# Substitutions in an antibody Fv against toxin RelG

The starting design is an antibody Fv that sits against a largely helical surface of the bacterial toxin RelG.

Target sequence: MVLYKILWKKSAEKDLKNIPHKLINRIIEVIDSLSKNPLPPRVRKITGSVNLYRLRIGDYRIIYEVNSNIKNVMIIYIRNRKDVYK

Starting design: VH: QVQLVESGGGVVRPGRSLRLSCAASGFTLSDYAMNWVRQAPGKGLEWVAYIAAIFDVTYYRDSVKGRFTISRDDSKNTLYLQMNSLRTEDTAVYYCARMDEGINPSGQYLKILGVWGLGTTVTVSS VL: DIVMTQSPLSLSVTPGEPASISCRSSQSLLYILGLNYLDWYLQKPGHSPQLLIYLVSNRGSGVPDRFSGSGSGTEYTLKISRVEAEDVGVYYCMQTLTPLLTFGQGTKLEIK

Folding the sequences together gives this model.
């Protein structure tokens, strides 16, 4: 089985500090599962993008990029939906 | 106290099936990723299967893929390993292990096999 | 699959002397937050494995400070500053970078 490599933008790593500790392991586990399937059920492709996707976990949104040619997933940011205008 | 107890091991002939159970106490099994790890007589540790806490995503070592199925029954707080088409190479002590994930006080995200059962022995011989 | 290779596979040590065990991975174990996902486990004779060191250098609960770990990328080392009789067993490195966990072959430590 060939897994996608999970990469993180520095800003996404910093976003981890804003996630409640009781939710962070769920978010990390979902991100880890993208290595097996980068397009899980309920994922949405971001309108107007070539390869950007959004997953919802509770009140948080994970935005990531998929490159199927080199089998990479890049985590762009992880934000609470209340921060949409910021 | 947190505990894992395996059962269901035994002696079987090649081609037969066994189901291993791992009863969890002191914690809710569905909150954790769970693993099966085996050890053939006189050999090292070998990871077998993983079931994630979220969405029940499963992973298997290649040599058991298609033959073994990891699952759990949350109402019984029990992890299972269904082993079909058993081979002599599957002879081992089988451990279940809980994956402890999360942020420690130093801010590090850890992923460790923090809780292990005592093991159950599977012998596949003609 | 990430291959984990230990050296030596067997080690015989005089009590009170140091011991060192190497672990090499087939690819870098570096991941988020600058962390390397390499753990060490000890299996004492007749027992289940137990966590010894996690994330390269952090001692598990109850692990004596004579155990230390170091390394990064693809090369890692477990050191015991003064071997005691209770340290007998098989030491395994393990990677948790991916859900497809892999162990090293194990290093059997014995007392001379």
């Amino acid at each position: 089985m060939v897994l996608y490599k999970i990469l993180w933008k520095k800003s996404a790593e910093k976003d981890l500090k804003n996630i409640p500790h009781k939710l962070i392991n769920r978010i990390i586990e979902v991100i880890d599962s993208l290595s097996k399937n980068p397009l899980p059920p309920r994922v949405r492709k971001i309108t107007g993008s070539v390869n950007l996707y959004r997953l919802r976990i509770g009140d948080y949104r994970i935005i990531y990029e998929v490159n199927s040619n080199i089998k990479n997933v890049m985590i762009i940011y992880i934000r609470n939906r209340k921060d949409v205008y910021k | 106290q947190v505990q894992l107890v395996e059962s269901g091991g035994g002696v079987v002939r090649p081609g037969r099936s066994l189901r291993l159970s791992c009863a969890a106490s002191g914690f809710t099994l569905s909150d954790y990723a769970m693993n099966w790890v085996r050890q053939a007589p006189g050999k090292g540790l070998e990871w077998v299967a993983y079931i994630a806490a979220i969405f029940d995503v499963t992973y298997y070592r290649d040599s058991v893929k298609g033959r073994f199925t990891i699952s759990r029954d949350d109402s019984k707080n029990t992890l299972y390993l269904q082993m079909n088409s058993l081979r002599t190479e599957d002879t081992a002590v089988y451990y279940c292990a809980r994956m402890d994930e999360g942020i420690n006080p130093s801010g590090q995200y850890l992923k460790i096999l923090g809780v292990w059962g005592l093991g159950t022995t599977v012998t596949v011989s003609s | 699959d990430i291959v984990m290779t230990q050296s030596p596979l067997s080690l015989s040590v005089t009590p009170g002397e140091p011991a060192s065990i190497s672990c090499r991975s087939s690819q870098s174990l570096l991941y988020i937050l600058g962390l390397n996902y390499l753990d060490w486990y000890l299996q004492k004779p007749g027992h289940s494995p137990q966590l010894l060191i996690y994330l390269v250098s952090n001692r598990g609960s109850g692990v004596p400070d004579r155990f230390s770990g170091s390394g990064s990328g693809t090369e890692y080392t477990l050191k015991i500053s003064r071997v005691e009789a209770e340290d007998v067993g098989v030491y395994y490195c393990m990677q948790t970078l991916t859900p497809l966990l892999t162990f090293g072959q194990g290093t059997k430590l014995e007392i001379k």

All structures and binding outcomes are predictions from modeled complexes, not measurements. The prefixes H: and L: mark the binder's heavy and light chains, unprefixed numbered residues belong to RelG, and numbering is sequential along each chain.

CDR-H2 runs along the target helix from Arg26 to Lys36, making backbone hydrogen bonds to Glu29 and Lys36. CDR-H3 covers His21, Ile24, Asn25 and Ile28 and reaches Asp32. The light chain meets Trp8, Glu13 and Leu16 through CDR-L1, and Leu3 through CDR-L3.

## L:Tyr31 to His

The modeled complex suggests that L:Tyr31 to His greatly loosens binding relative to the start. The CDR-L1 tyrosine lies against the strand residue Trp8 and hydrogen-bonds to it, whereas the variant cannot be placed reliably. The shorter imidazole may be unable to serve both roles.

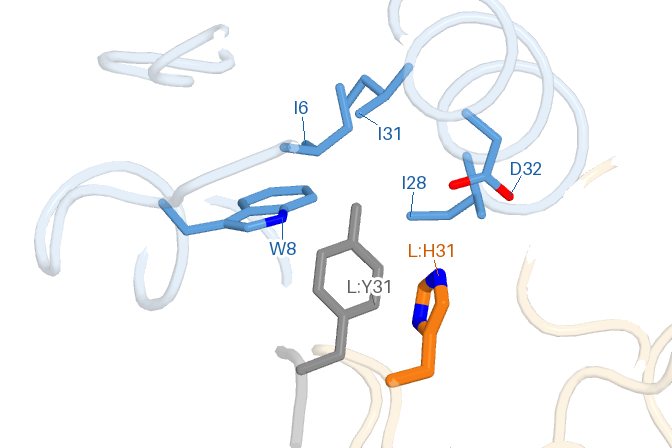
L:Tyr31 to His, with the old side chain gray, the new one orange, and target residues including Ile6, Trp8 and Asp32 blue. Here and below, any dashes link polar atoms that lie close in one sampled model; the discussion ignores those that don't recur across predictions.

## L:Leu33 to Tyr and L:Leu100 to Trp

With L:Leu33 to Tyr and L:Leu100 to Trp, the complex is predicted to form far less readily. The leucines touch Leu16 and Leu3, respectively, and the backbone of the first bonds to Glu13. Larger aromatics may crowd these sites, but the variant's pose is too uncertain to tell.

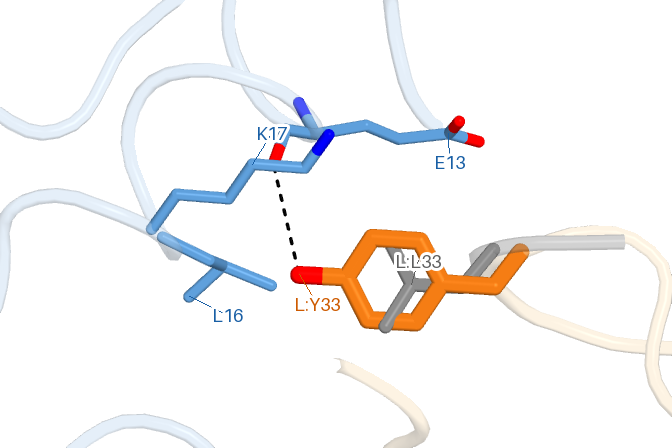
L:Leu33 to Tyr beside Glu13, Leu16 and Lys17.

## H:Ile103 to Leu and H:Tyr109 to Gly

H:Ile103 to Leu with H:Tyr109 to Gly makes the Fv a much poorer predicted binder. In CDR-H3, the isoleucine covers His21 and Ile24, and the tyrosine covers Asn25 and Ile28. No dependable pose emerges afterward. Removing the ring seems the likelier cause, although neither substitution is tested alone.

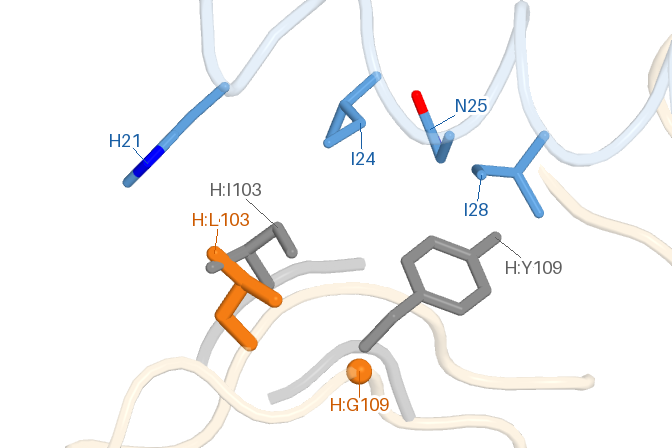
H:Ile103 to Leu and H:Tyr109 to Gly, overlaid on the earlier pose near His21, Ile24, Asn25 and Ile28.

## L:Tyr31 to Thr

L:Tyr31 to Thr sharply weakens predicted binding, so the start remains the best design so far. The variant has no trustworthy placement. Threonine keeps a hydroxyl, which suggests that the contact with Trp8 also needs tyrosine's ring and reach.

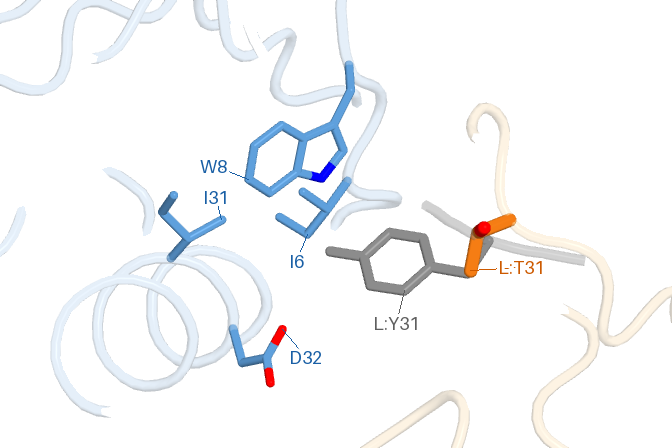
L:Tyr31 to Thr, overlaid on the earlier pose near Ile6, Trp8 and Asp32.

## H:Phe55 to Val

The H:Phe55 to Val variant is expected to associate more readily than the start. In CDR-H2, phenylalanine touches only Val30, while valine also lies against Glu29 and makes a backbone hydrogen bond to it. Further hydrogen bonds join H:Glu101 to Asn25 and L:Tyr31 to Asp32, although H:Ile54 leaves Val30. The smaller side chain probably lets the loop settle closer to the helix. Valine is carried forward.

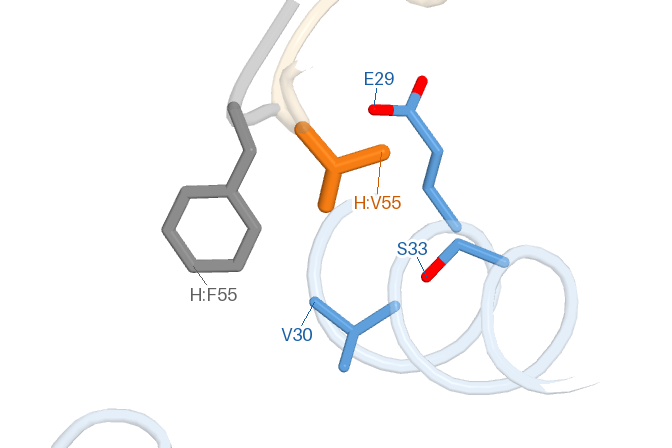
H:Phe55 to Val beside Glu29, Val30 and Ser33.

## H:Lys111 to Asn

Modeling suggests that H:Lys111 to Asn greatly loosens binding versus the best design so far. The CDR-H3 lysine forms a salt bridge with Asp32 that short, neutral asparagine cannot reproduce. This loss may explain why no convincing pose is found.

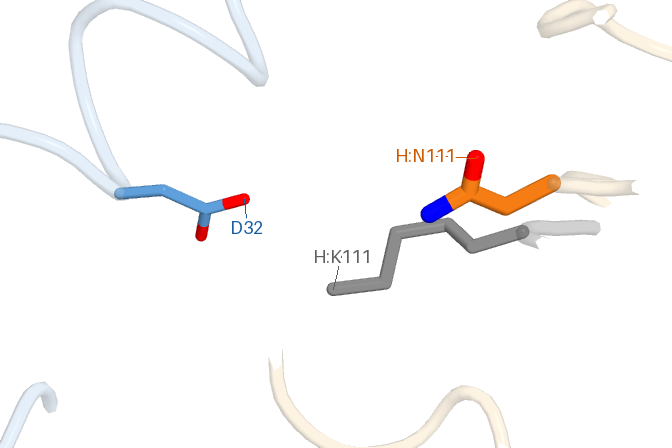
H:Lys111 to Asn beside Asp32.

## H:Ala53 to Arg and H:Val55 to Lys

With H:Ala53 to Arg and H:Val55 to Lys, the complex is predicted to form less readily. Arginine keeps the backbone bond to Glu29, adds a salt bridge there and bonds to the Asn25 backbone. Lysine, however, gives up valine's contacts with Glu29 and Val30, and H:Ile54 leaves Arg26. These losses apparently outweigh the new charge pair.

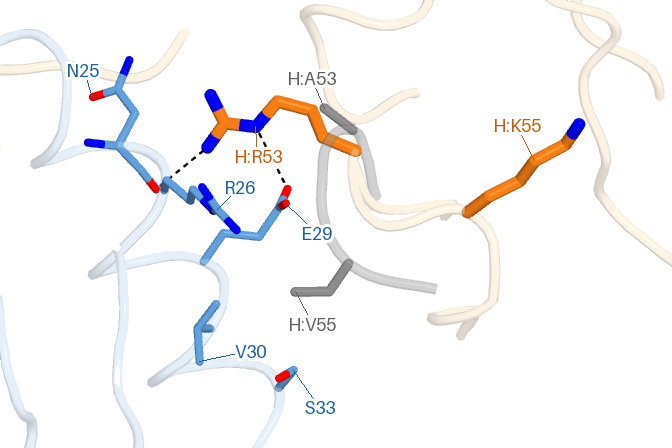
H:Ala53 to Arg and H:Val55 to Lys near Asn25, Arg26, Glu29 and Val30.

## H:Val55 to Arg and L:Leu33 to His

H:Val55 to Arg with L:Leu33 to His yields a far poorer predicted binder. Polar side chains replace nonpolar ones that rest on Val30 and Leu16, respectively, and the Fv cannot be positioned with confidence. Either mismatch could be responsible.

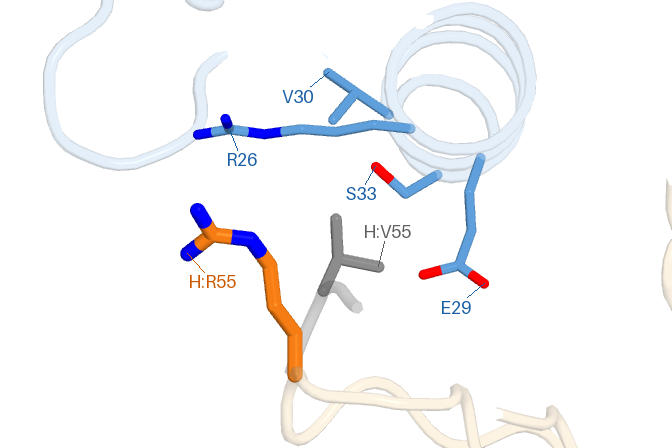
H:Val55 to Arg, overlaid on the earlier pose near Arg26, Glu29 and Val30.

## H:Thr58 to Trp and L:Tyr31 to Arg

Together, H:Thr58 to Trp and L:Tyr31 to Arg greatly weaken computed binding. Tryptophan preserves threonine's backbone bond to Lys36. Arginine trades tyrosine's contacts with Trp8 and Asp32 for a bond to the Ile6 backbone. The earlier substitutions at L:Tyr31 make this trade the probable cause, though the step does not isolate it.

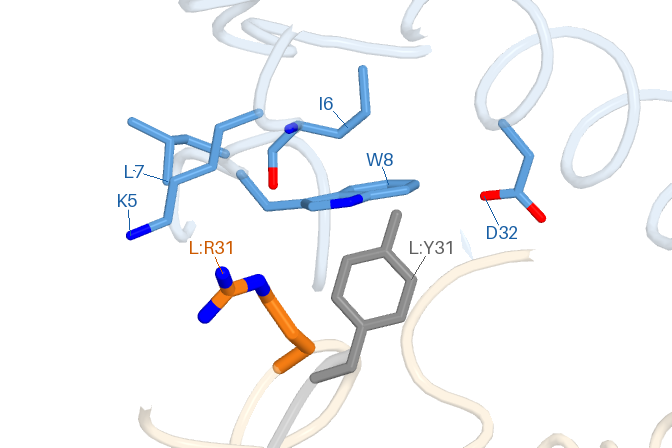
L:Tyr31 to Arg beside Ile6, Trp8 and Asp32.

## L:Leu100 to Val

The L:Leu100 to Val variant is expected to associate about as readily as the best design so far. Leucine rests on Leu3, which the shorter valine only grazes, so close packing here appears dispensable. Leucine is retained.

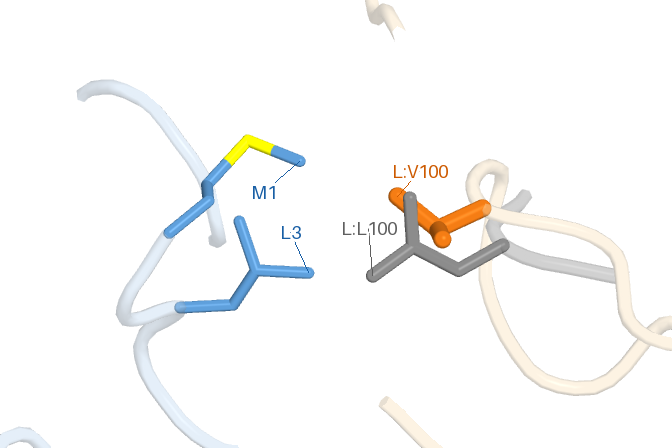
L:Leu100 to Val beside Met1 and Leu3.

## L:Leu30 to Glu

The modeled complex suggests that L:Leu30 to Glu does not appreciably change binding. Neither side chain makes lasting contact with RelG, which probably explains why the charge is tolerated, even though nearby L:Leu33 slips from Leu16. The substitution is not kept.

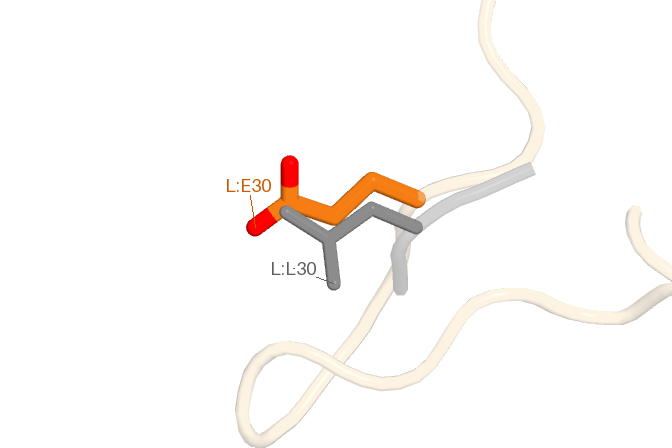
L:Leu30 to Glu, with no target residue near enough to draw.

## H:Tyr59 to Ser

With H:Tyr59 to Ser, the complex is predicted to form far less readily. The CDR-H2 tyrosine spans Leu3 and Lys36, and serine holds neither. The bond from L:Tyr31 to Asp32 also disappears, suggesting that the ring steadies the wider interface.

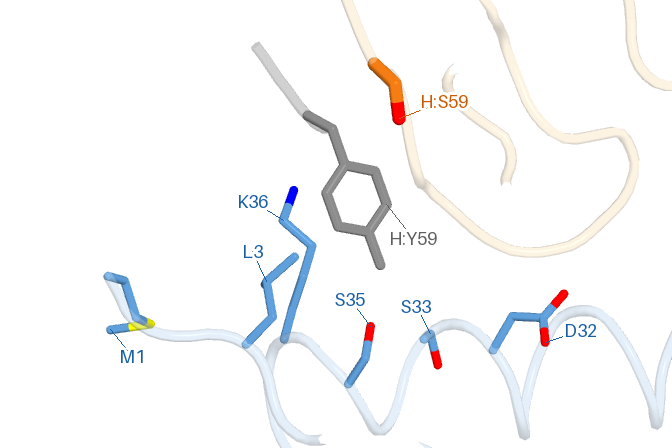
H:Tyr59 to Ser near Leu3, Ser33 and Lys36.

## H:Tyr50 to Ile

H:Tyr50 to Ile gives a roughly equivalent predicted binder. This CDR-H2 tyrosine merely brushes Glu29, so little seems to be lost when isoleucine makes no stable contact. Tyrosine stays.

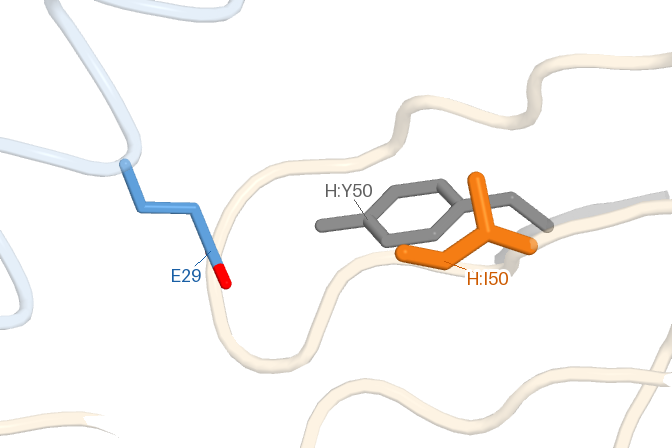
H:Tyr50 to Ile beside Glu29.

## H:Ile54 to Tyr and H:Tyr59 to Trp

H:Ile54 to Tyr with H:Tyr59 to Trp strengthens predicted binding. The new tyrosine keeps isoleucine's contacts with Arg26 and Glu29 and extends to Asn25, while tryptophan still spans Leu3 and Lys36. Elsewhere, H:Tyr109 gains a hydrogen bond to Asn25 and L:Pro99 meets Asp32. Broad rings plausibly cover the long side chains of this helix better, but the credit cannot be divided. Both are carried forward.

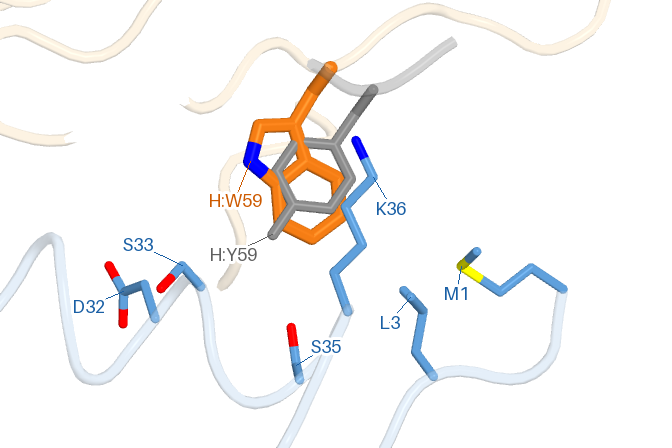
H:Tyr59 to Trp near Leu3, Ser33 and Lys36.

## H:Tyr54 to Leu and H:Val55 to Tyr

The variant with H:Tyr54 to Leu and H:Val55 to Tyr is expected to associate far less readily than the best design so far. Leucine keeps Arg26 and the backbone bond but stops packing against Asn25 and Glu29. H:Tyr55 abandons Glu29 and Val30 for Arg42, and CDR-H3 loses its hydrogen bonds to Asn25. As with the original phenylalanine, a ring seems too bulky for valine's place, although both substitutions may contribute.

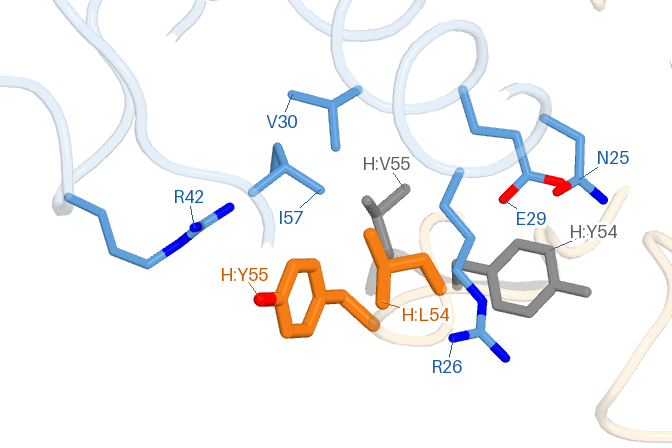
H:Tyr54 to Leu and H:Val55 to Tyr near Asn25, Arg26, Glu29, Val30 and Arg42.

## H:Glu101 to Ser and H:Ile103 to Phe

The modeled complex suggests that H:Glu101 to Ser with H:Ile103 to Phe tightens binding. Serine keeps the backbone bond to Asn25 while removing a negative charge close to Glu29. Phenylalanine holds Ile24 but not His21, and L:Ile32 gains Leu16. Relief of charge repulsion is a plausible explanation, though the ring may also help. Both substitutions are kept.

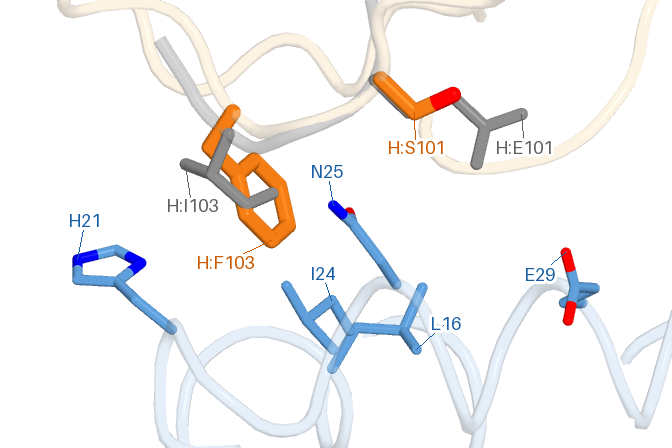
H:Glu101 to Ser and H:Ile103 to Phe near His21, Ile24, Asn25 and Glu29.

## H:Phe103 to Ser and L:Tyr31 to Asp

With H:Phe103 to Ser and L:Tyr31 to Asp, the complex is predicted to form far less readily. Serine releases Ile24, and aspartate keeps none of tyrosine's contacts with Ile6, Trp8 and Asp32. Both remove nonpolar surface, and aspartate may also be repelled by Asp32. Neither is adopted.

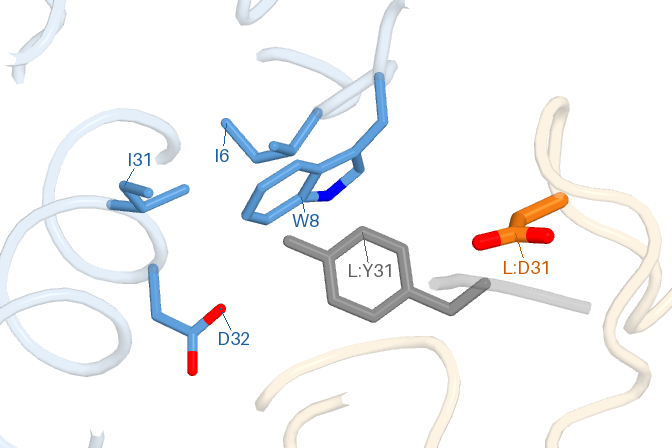
L:Tyr31 to Asp beside Ile6, Trp8 and Asp32.

## What RelG wants from a binder

The best design overall combines H:Ile54 to Tyr, H:Phe55 to Val, H:Tyr59 to Trp, H:Glu101 to Ser and H:Ile103 to Phe. Its interface is modeled with confidence, and its predicted binding is far better than that of the start.

Final design: VH: QVQLVESGGGVVRPGRSLRLSCAASGFTLSDYAMNWVRQAPGKGLEWVAYIAAYVDVTWYRDSVKGRFTISRDDSKNTLYLQMNSLRTEDTAVYYCARMDSGFNPSGQYLKILGVWGLGTTVTVSS VL: DIVMTQSPLSLSVTPGEPASISCRSSQSLLYILGLNYLDWYLQKPGHSPQLLIYLVSNRGSGVPDRFSGSGSGTEYTLKISRVEAEDVGVYYCMQTLTPLLTFGQGTKLEIK

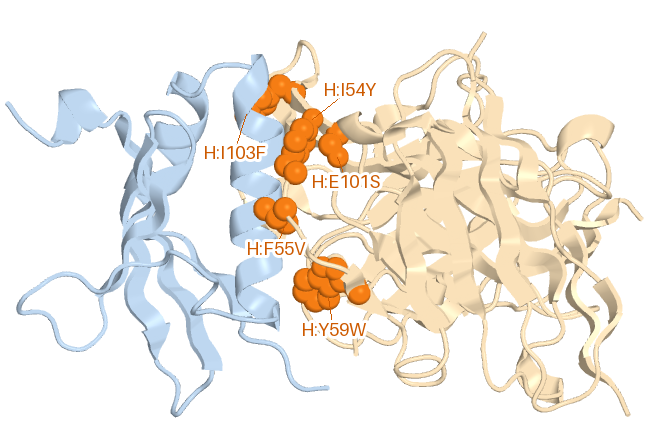
The final complex, with RelG pale blue, the Fv pale orange and side chains that differ from the start as orange spheres.

The predictions favor aromatic coverage of the target helix and its neighbors: H:Tyr54 over Asn25, Arg26 and Glu29, a large ring such as H:Trp59 across Leu3 and Lys36, and H:Phe103 and H:Tyr109 around Ile24 and Ile28. They also favor neutral H:Ser101 near Glu29. Most of these preferences rest on paired substitutions. Single substitutions more directly support compact H:Val55 against Glu29 and Val30, positive H:Lys111 opposite Asp32, and L:Tyr31 against Trp8.

L:Leu30, L:Leu100 and H:Tyr50 each tolerate the one replacement tried alone. The predictions disfavor long or bulky residues in place of H:Val55, loss of the Asp32 salt bridge, small side chains in place of the aromatics that carry the interface, and every tested replacement of L:Tyr31.